# Shaping an antibody against a Citrobacter colicin immunity protein

The target is a colicin immunity domain-containing protein from Citrobacter, or possibly one domain of it. The site considered here is a mostly helical surface that includes a short loop.

Target sequence: MTNASLWLIDSFLSGALSASEFDKHYSVAWRNYRDSDDINEIDENTKLYVDCVFTALDLYCSDPKLRDDNYLDDCALLSEVASLNKRWRGSD

The binder is an antibody Fv, made of heavy and light variable domains.

Starting design: VH: QVQLVQSGAEVKKPGASVKVSCKASGYTSIYSFMHWVRQAPGQGLEWMGYILVDDGFASYHQNFKDRVTMTRDTSISTAYMELSRLRSDDTAVYYCARNQVTPGGGYIEFIWGQGTTVTVSS VL: DIVMSQSPSSLSASVGDRVTITCKSSQSIYNVGKGTNSLAWYQQKPGKSPKLLIYWASSLESGVPDRFSGSGSGTDFTLTISSLQPEDFATYYCQQTQGTPTFGQGTKLEIK

Backbone model:
């Protein structure tokens, strides 16, 4: 079963979404999912994956003028989410 | 199989608006992107933006963001592109193109509509 | 925007020839998430919508003849037609999707 958060992550990994577009769109979808009754219909490994992606986005800043060493740029975000995806697929 | 069928050709005067429709026939998922791309006569392909069919989030190229609006109606599987304040250099074929992403971020496939010719003349 | 530069702008060749079209991006279009480059090649015939030939730089789209192949990485990419057929008369475009999608300016292939 694909939910909006999983589809958005896949779209970012595929390059269909830019990092800044992913950031804007994923935060809304994640909060809607978190606050919905559907959160109990998904397994714990997938919950962790989706939550860790949201945490990575908290560290993301698209503006190089506002970004310091504590933030992820576009490439670092993609690498982090790709790493999370590999771990999630391997946990089966 | 998914096919994209666009609305018919339009002739417009400068300053008018045009709204092109793109209907997906057959089975479709709301988890898809609808892109709009135009091609002026004898010219290359120019990406205008996309809309996410799921929730209507739209992202526009900087050159069009002041004049373009992309919308969709999921109940009839149709996306729309409206371009306002038309000028003669907006004369082009306008394509819709849908892409799907497989689980795990795999293959991206653009399926193209047949194109809609918009002619802007005084 | 990532600029895509194609070469040549036009090309004349005979049936049976090997044809090479190049595409250069203004910055790397390698996608670390998928371990490959976000580059596609399209064929467009007059009056028709573009047809996908190659995706992810080197993967052949289903139903496309194997005389078409793609190669390259990073910023430099090549479309090769190994033995040109009469139906290959068309304009060819590269496209990147690592950022805001952009297309090369096109290469018009004319059959002698």

Residues are numbered sequentially along each chain, without an antibody numbering scheme. All structures and outcomes here come from computed predictions, and none is measured.

## CDR-H3 and CDR-H2

Problem: The starting design has no reliable placement on the target, so its contacts are unknown. What does the swap heavy G105R, in CDR-H3, do?

Solution: Predicted binding is weaker, and glycine stays. The arginine design cannot be placed reliably either, so no contact explains the result.

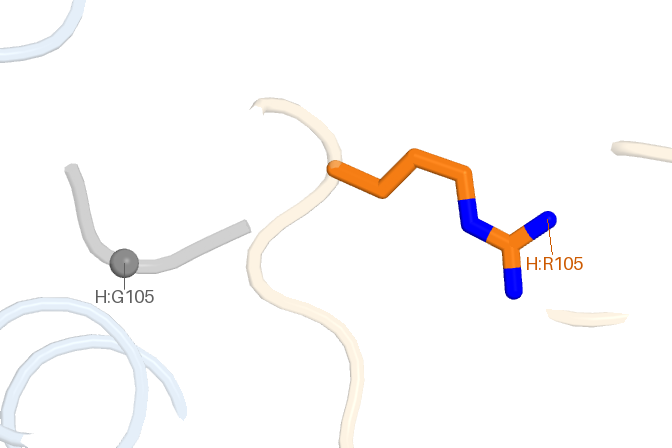
Heavy G105R, with the old residue gray and the new one orange; target residues, blue in these close-ups, are too distant to appear here. In every panel, a dashed line is a polar contact in that particular model; the discussion ignores those that don't recur across predictions.

Problem: Heavy Y50V replaces a CDR-H2 tyrosine, whose partners are likewise unknown, with a small branched side chain. How does this design compare with the start?

Solution: The predicted effect is negative, so tyrosine remains. The pose is still uncertain and offers no structural reason.

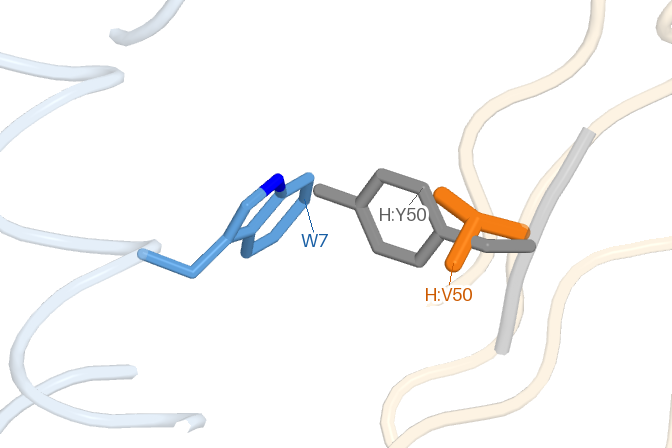
Heavy Y50V, shown with target W7.

## The light-chain loops

Problem: Light G33Y puts an aromatic ring in CDR-L1, where the glycine has no assignable contacts. What happens to predicted affinity?

Solution: It rises sharply, and this becomes the best design so far. The antibody now takes a definite pose, with light Y33 against target L13. Covering that leucine with a broad ring plausibly supplies a hydrophobic anchor that glycine cannot.

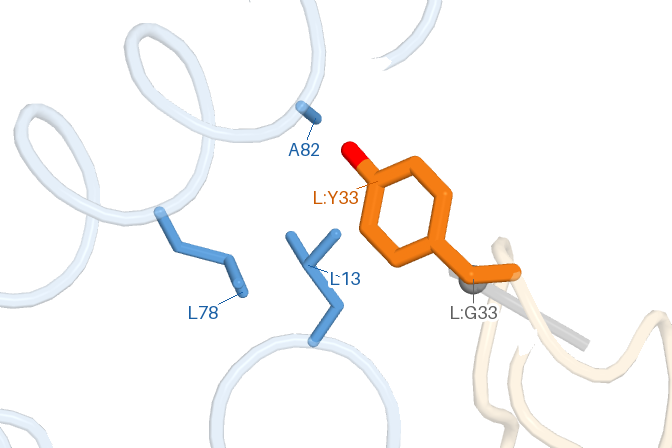
Light G33Y, shown with target L13, L78 and A82.

Problem: In this design, light P101 in CDR-L3 makes no consistent contact with the target. What follows from light P101Y?

Solution: Predicted binding is greatly reduced, and proline stays. The pose becomes uncertain again. Proline's rigidity may help shape the loop in this design, but no contact establishes a cause.

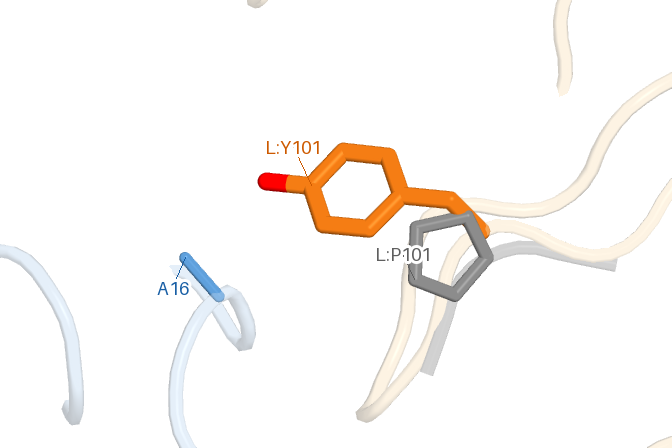
Light P101Y, shown with target A16.

Problem: Light N31 in CDR-L1 hydrogen-bonds to the backbone of target L13 and S14 and rests against S14. How does light N31D, similar in shape but charged, fare?

Solution: The swap is predicted to diminish binding severely and is dropped. No dependable pose remains. Asparagine's amide can donate hydrogen bonds to backbone carbonyls, whereas aspartate cannot and would probably repel them.

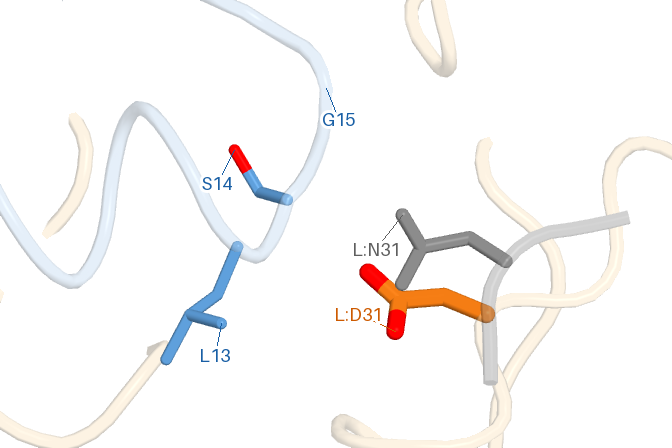
Light N31D, shown with target L13, S14 and G15.

Problem: Light Y33N exchanges the ring lying on target L13 for a small polar amide. Which way does the prediction move?

Solution: Predicted affinity falls steeply, so tyrosine is kept. As with glycine here, the antibody has no settled placement. Asparagine is probably too short and polar to cover the leucine.

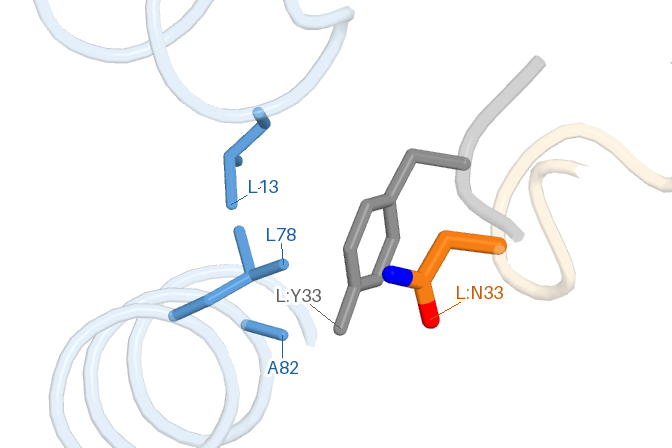
Light Y33N, shown with target L13, L78 and A82.

## CDR-H2 and the target's helices

Problem: Heavy D54 only grazes target A4. What is the effect of heavy D54M, which trades a charge for a flexible nonpolar side chain?

Solution: Predicted binding is stronger, and the swap joins light G33Y in the best design so far. Methionine nestles against target A4 and L8, although a backbone hydrogen bond from heavy Y31 to target W7 disappears. This nonpolar patch likely suits methionine better than a carboxylate that prefers water.

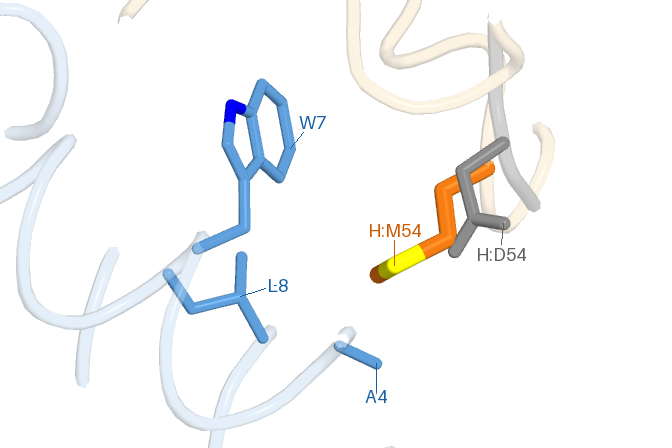
Heavy D54M, shown with target A4, W7 and L8.

Problem: Nearby, heavy L52 sits against target W7 and H25. What does a larger, aromatic side chain do in heavy L52F?

Solution: The predicted effect is strongly negative, and leucine stays. The design loses its well-defined pose, which suggests that the rigid ring does not fit the space beside those target side chains.

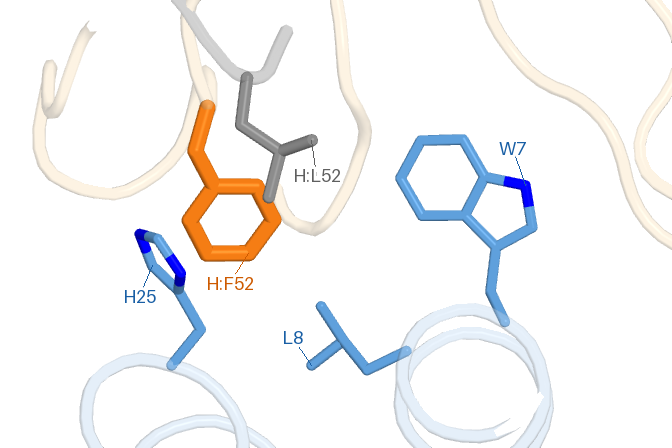
Heavy L52F, shown with target W7, L8 and H25.

Problem: Heavy L52Q instead offers target W7 and H25 a polar side chain nearer leucine's size. How does it compare?

Solution: Predicted binding is far weaker than with leucine, which is retained. Glutamine still touches target W7 and hydrogen-bonds to H25, but the pose shifts: heavy Y31 leaves target N3 and A4, and heavy M54 leaves target L8. The new bond apparently cannot repay that lost packing. Both shape and hydrophobicity seem to matter here.

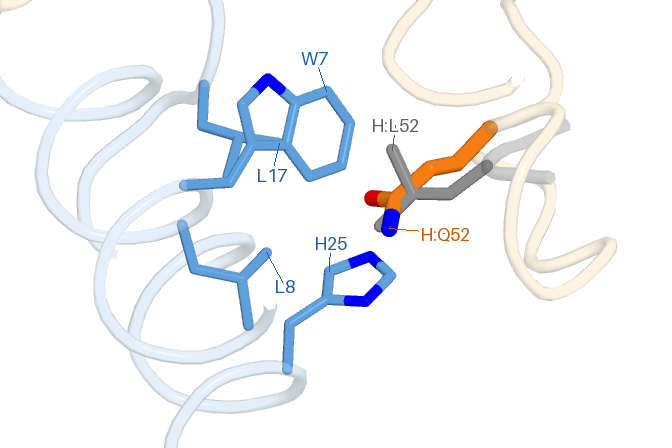
Heavy L52Q, shown with target W7, L8, L17 and H25.

## The CDR1 loops and CDR-L3

Problem: In the best design so far, light Y33 lies against target D10 and L13 and hydrogen-bonds to D10. What comes of enlarging the ring with light Y33W?

Solution: Predicted affinity falls, so tyrosine remains. Tryptophan contacts target D10, L13 and S14, and its hydrogen bond goes to target N85 in place of D10. These contacts do not clearly explain the decline, though the bulkier ring may fit less comfortably.

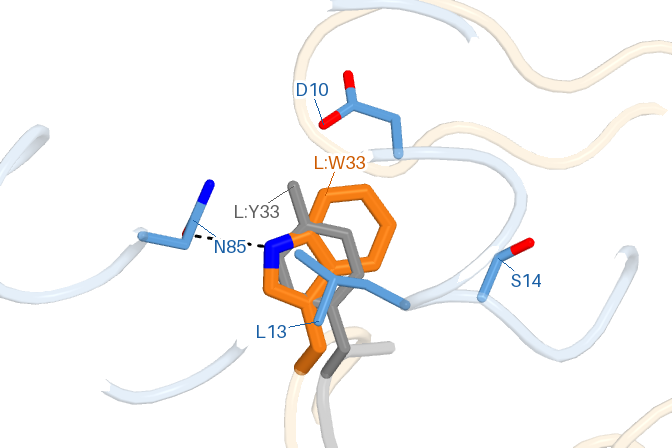
Light Y33W, shown with target D10, L13, S14 and N85.

Problem: Heavy S32 in CDR-H1 just brushes target W7. How does the more hydrophobic heavy S32L perform?

Solution: Predicted binding is reduced, and serine stays. Leucine's contact with target W7 is just as marginal, so it probably adds bulk to the loop without useful packing.

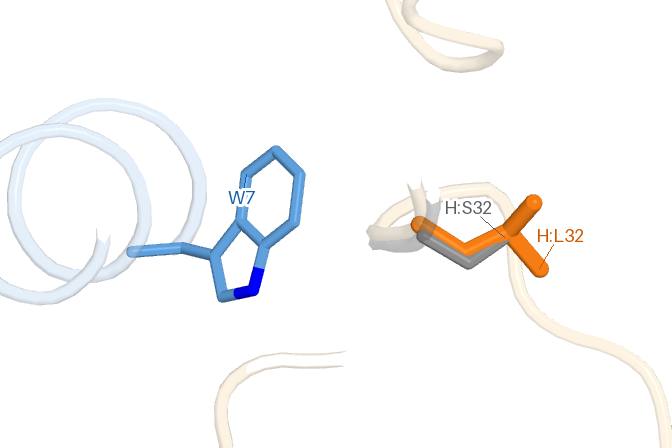
Heavy S32L, shown with target W7.

Problem: Light P101 still has no lasting target contact. What does light P101Y do in the design that now carries heavy M54?

Solution: This time the swap is predicted to boost binding, and it is carried forward. Tyrosine rests on target A16 and hydrogen-bonds to its backbone. Elsewhere, heavy Y50 gives up its packing and hydrogen bond with target E21 to lie against target L17. Heavy S59 trades its hydrogen bond to E21 for packing, and light V32 reaches target L78.

The two designs that receive this swap differ only at heavy position 54. Methionine there may steady the pose enough for tyrosine to find its partner, so a swap's effect can depend on the rest of the interface.

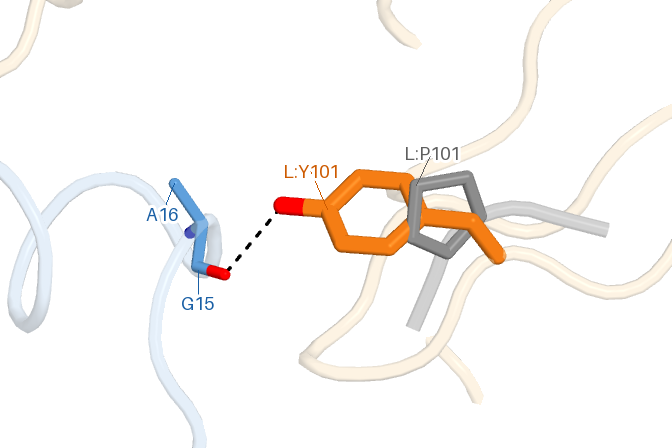
Light P101Y, shown with target G15 and A16.

## Around the target's short loop

Problem: Heavy F33 in CDR-H1 spans target W7, S11, A16 and L17. What happens with heavy L33 in its place, the swap F33L?

Solution: Predicted binding is weaker, and phenylalanine is kept. Leucine holds on to target A16 alone. It seems to lack the breadth to bridge the helix and the adjoining loop.

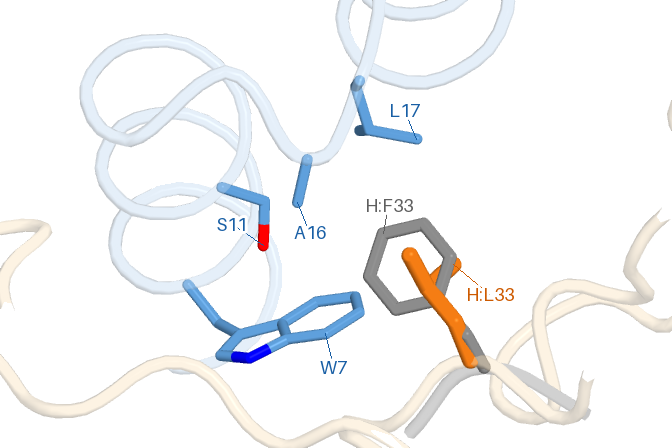
Heavy F33L, shown with target W7, S11, A16 and L17.

Problem: Heavy I108 in CDR-H3 skims target S14 and A16. Does moving its branch point, with heavy I108L, matter?

Solution: Predicted binding is essentially unchanged, and isoleucine stays. Leucine makes no persistent target contact, and there is probably little to lose at such a peripheral position.

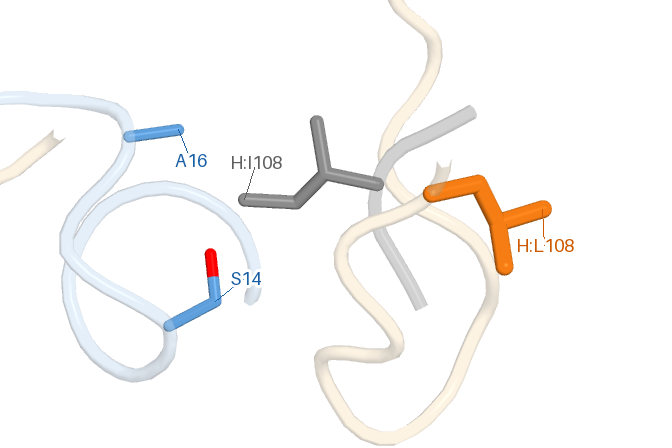
Heavy I108L, shown with target S14 and A16.

Problem: Light Y33 now lies against target L13 and A82. What does removing its hydroxyl, with light Y33F, do?

Solution: Predicted affinity holds about level, so the swap is not adopted. Phenylalanine keeps those contacts and also meets target N85. Taken with glycine, asparagine and tryptophan, this suggests that a ring of this size matters and the hydroxyl is dispensable.

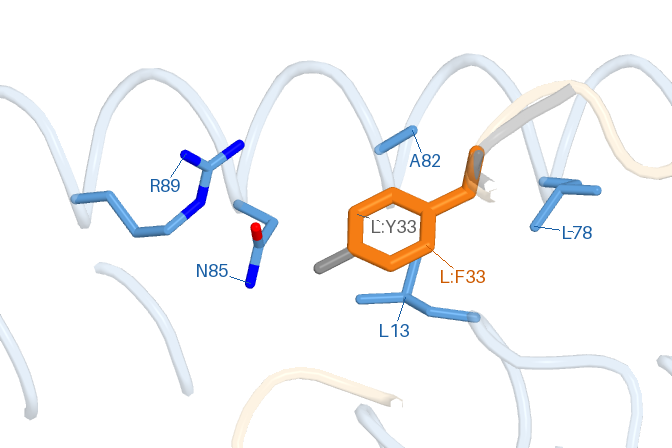
Light Y33F, shown with target L13, L78, A82, N85 and R89.

Problem: Light T97 in CDR-L3 makes only glancing contact with target G15 and A16. How does the larger light T97H fare?

Solution: The predicted effect is roughly neutral, and threonine remains. Histidine touches the same residues just as lightly, so neither side chain appears to contribute much.

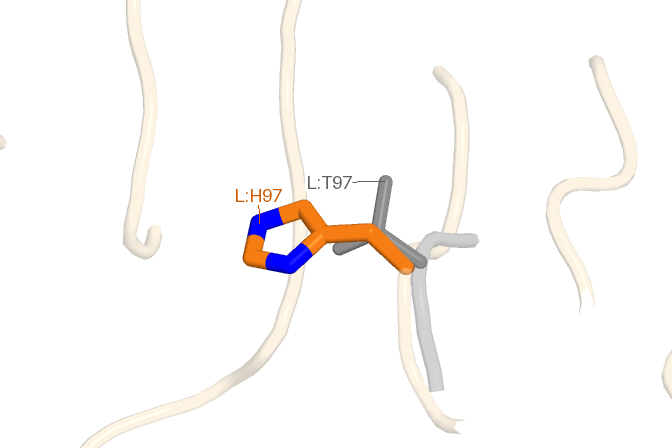
Light T97H, with no target residue near enough to be drawn.

Problem: Heavy F33R puts a long, positively charged side chain where the ring meets target W7, S11, A16 and L17. What is the result?

Solution: Predicted binding is much weaker, and the swap is discarded. The antibody can no longer be placed with confidence. Burying a charge on this largely nonpolar patch likely costs more than shrinking the ring to leucine.

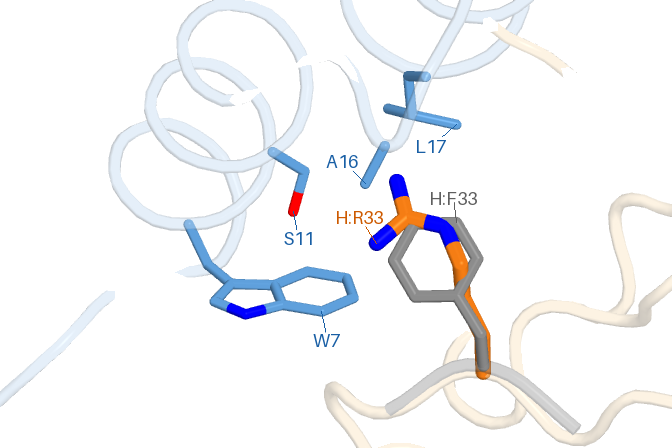
Heavy F33R, shown with target W7, S11, A16 and L17.

## The whole interface

The best design overall carries light G33Y, heavy D54M and light P101Y. Its predicted binding is far stronger than that of the start, and its interface is modelled with confidence.

Final design: VH: QVQLVQSGAEVKKPGASVKVSCKASGYTSIYSFMHWVRQAPGQGLEWMGYILVMDGFASYHQNFKDRVTMTRDTSISTAYMELSRLRSDDTAVYYCARNQVTPGGGYIEFIWGQGTTVTVSS VL: DIVMSQSPSSLSASVGDRVTITCKSSQSIYNVYKGTNSLAWYQQKPGKSPKLLIYWASSLESGVPDRFSGSGSGTDFTLTISSLQPEDFATYYCQQTQGTYTFGQGTKLEIK

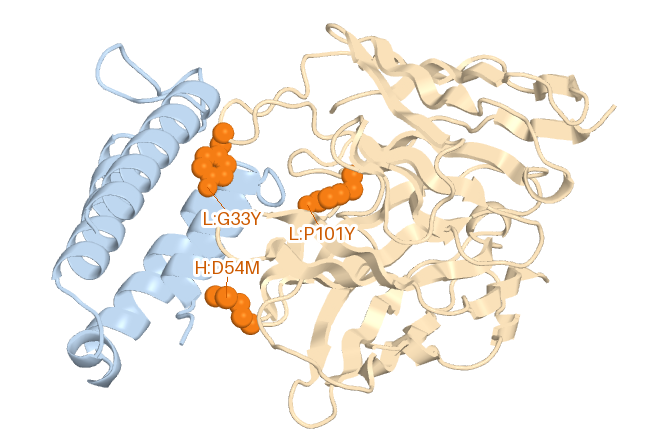
The final complex, with the target pale blue, the binder pale orange and the side chains that differ from the start as orange spheres.

Around target W7, the predictions favor well-fitted nonpolar side chains: phenylalanine at heavy 33 to bridge helix and loop, leucine at heavy 52 against target W7 and H25, and methionine at heavy 54 to reach target A4 and L8. Heavy Y31, D55, F57, V101 and G104 also meet the target in the model, though no swap tests them.

Along target L13 to A16, they favor a tyrosine or phenylalanine at light 33 to cover the leucine, together with hydrogen-bond partners for the target's backbone. Asparagine fills that role at light 31, as does tyrosine at light 101, which helps only in the design with heavy M54. Heavy Y50, S32 and G105 are each preferred to the one alternative tried.

The predictions argue against aspartate at light 31, arginine or leucine at heavy 33, a bulkier or polar residue at heavy 52, and a small or oversized one at light 33. They offer little to gain from the swaps tried at the fringe positions heavy 108 and light 97.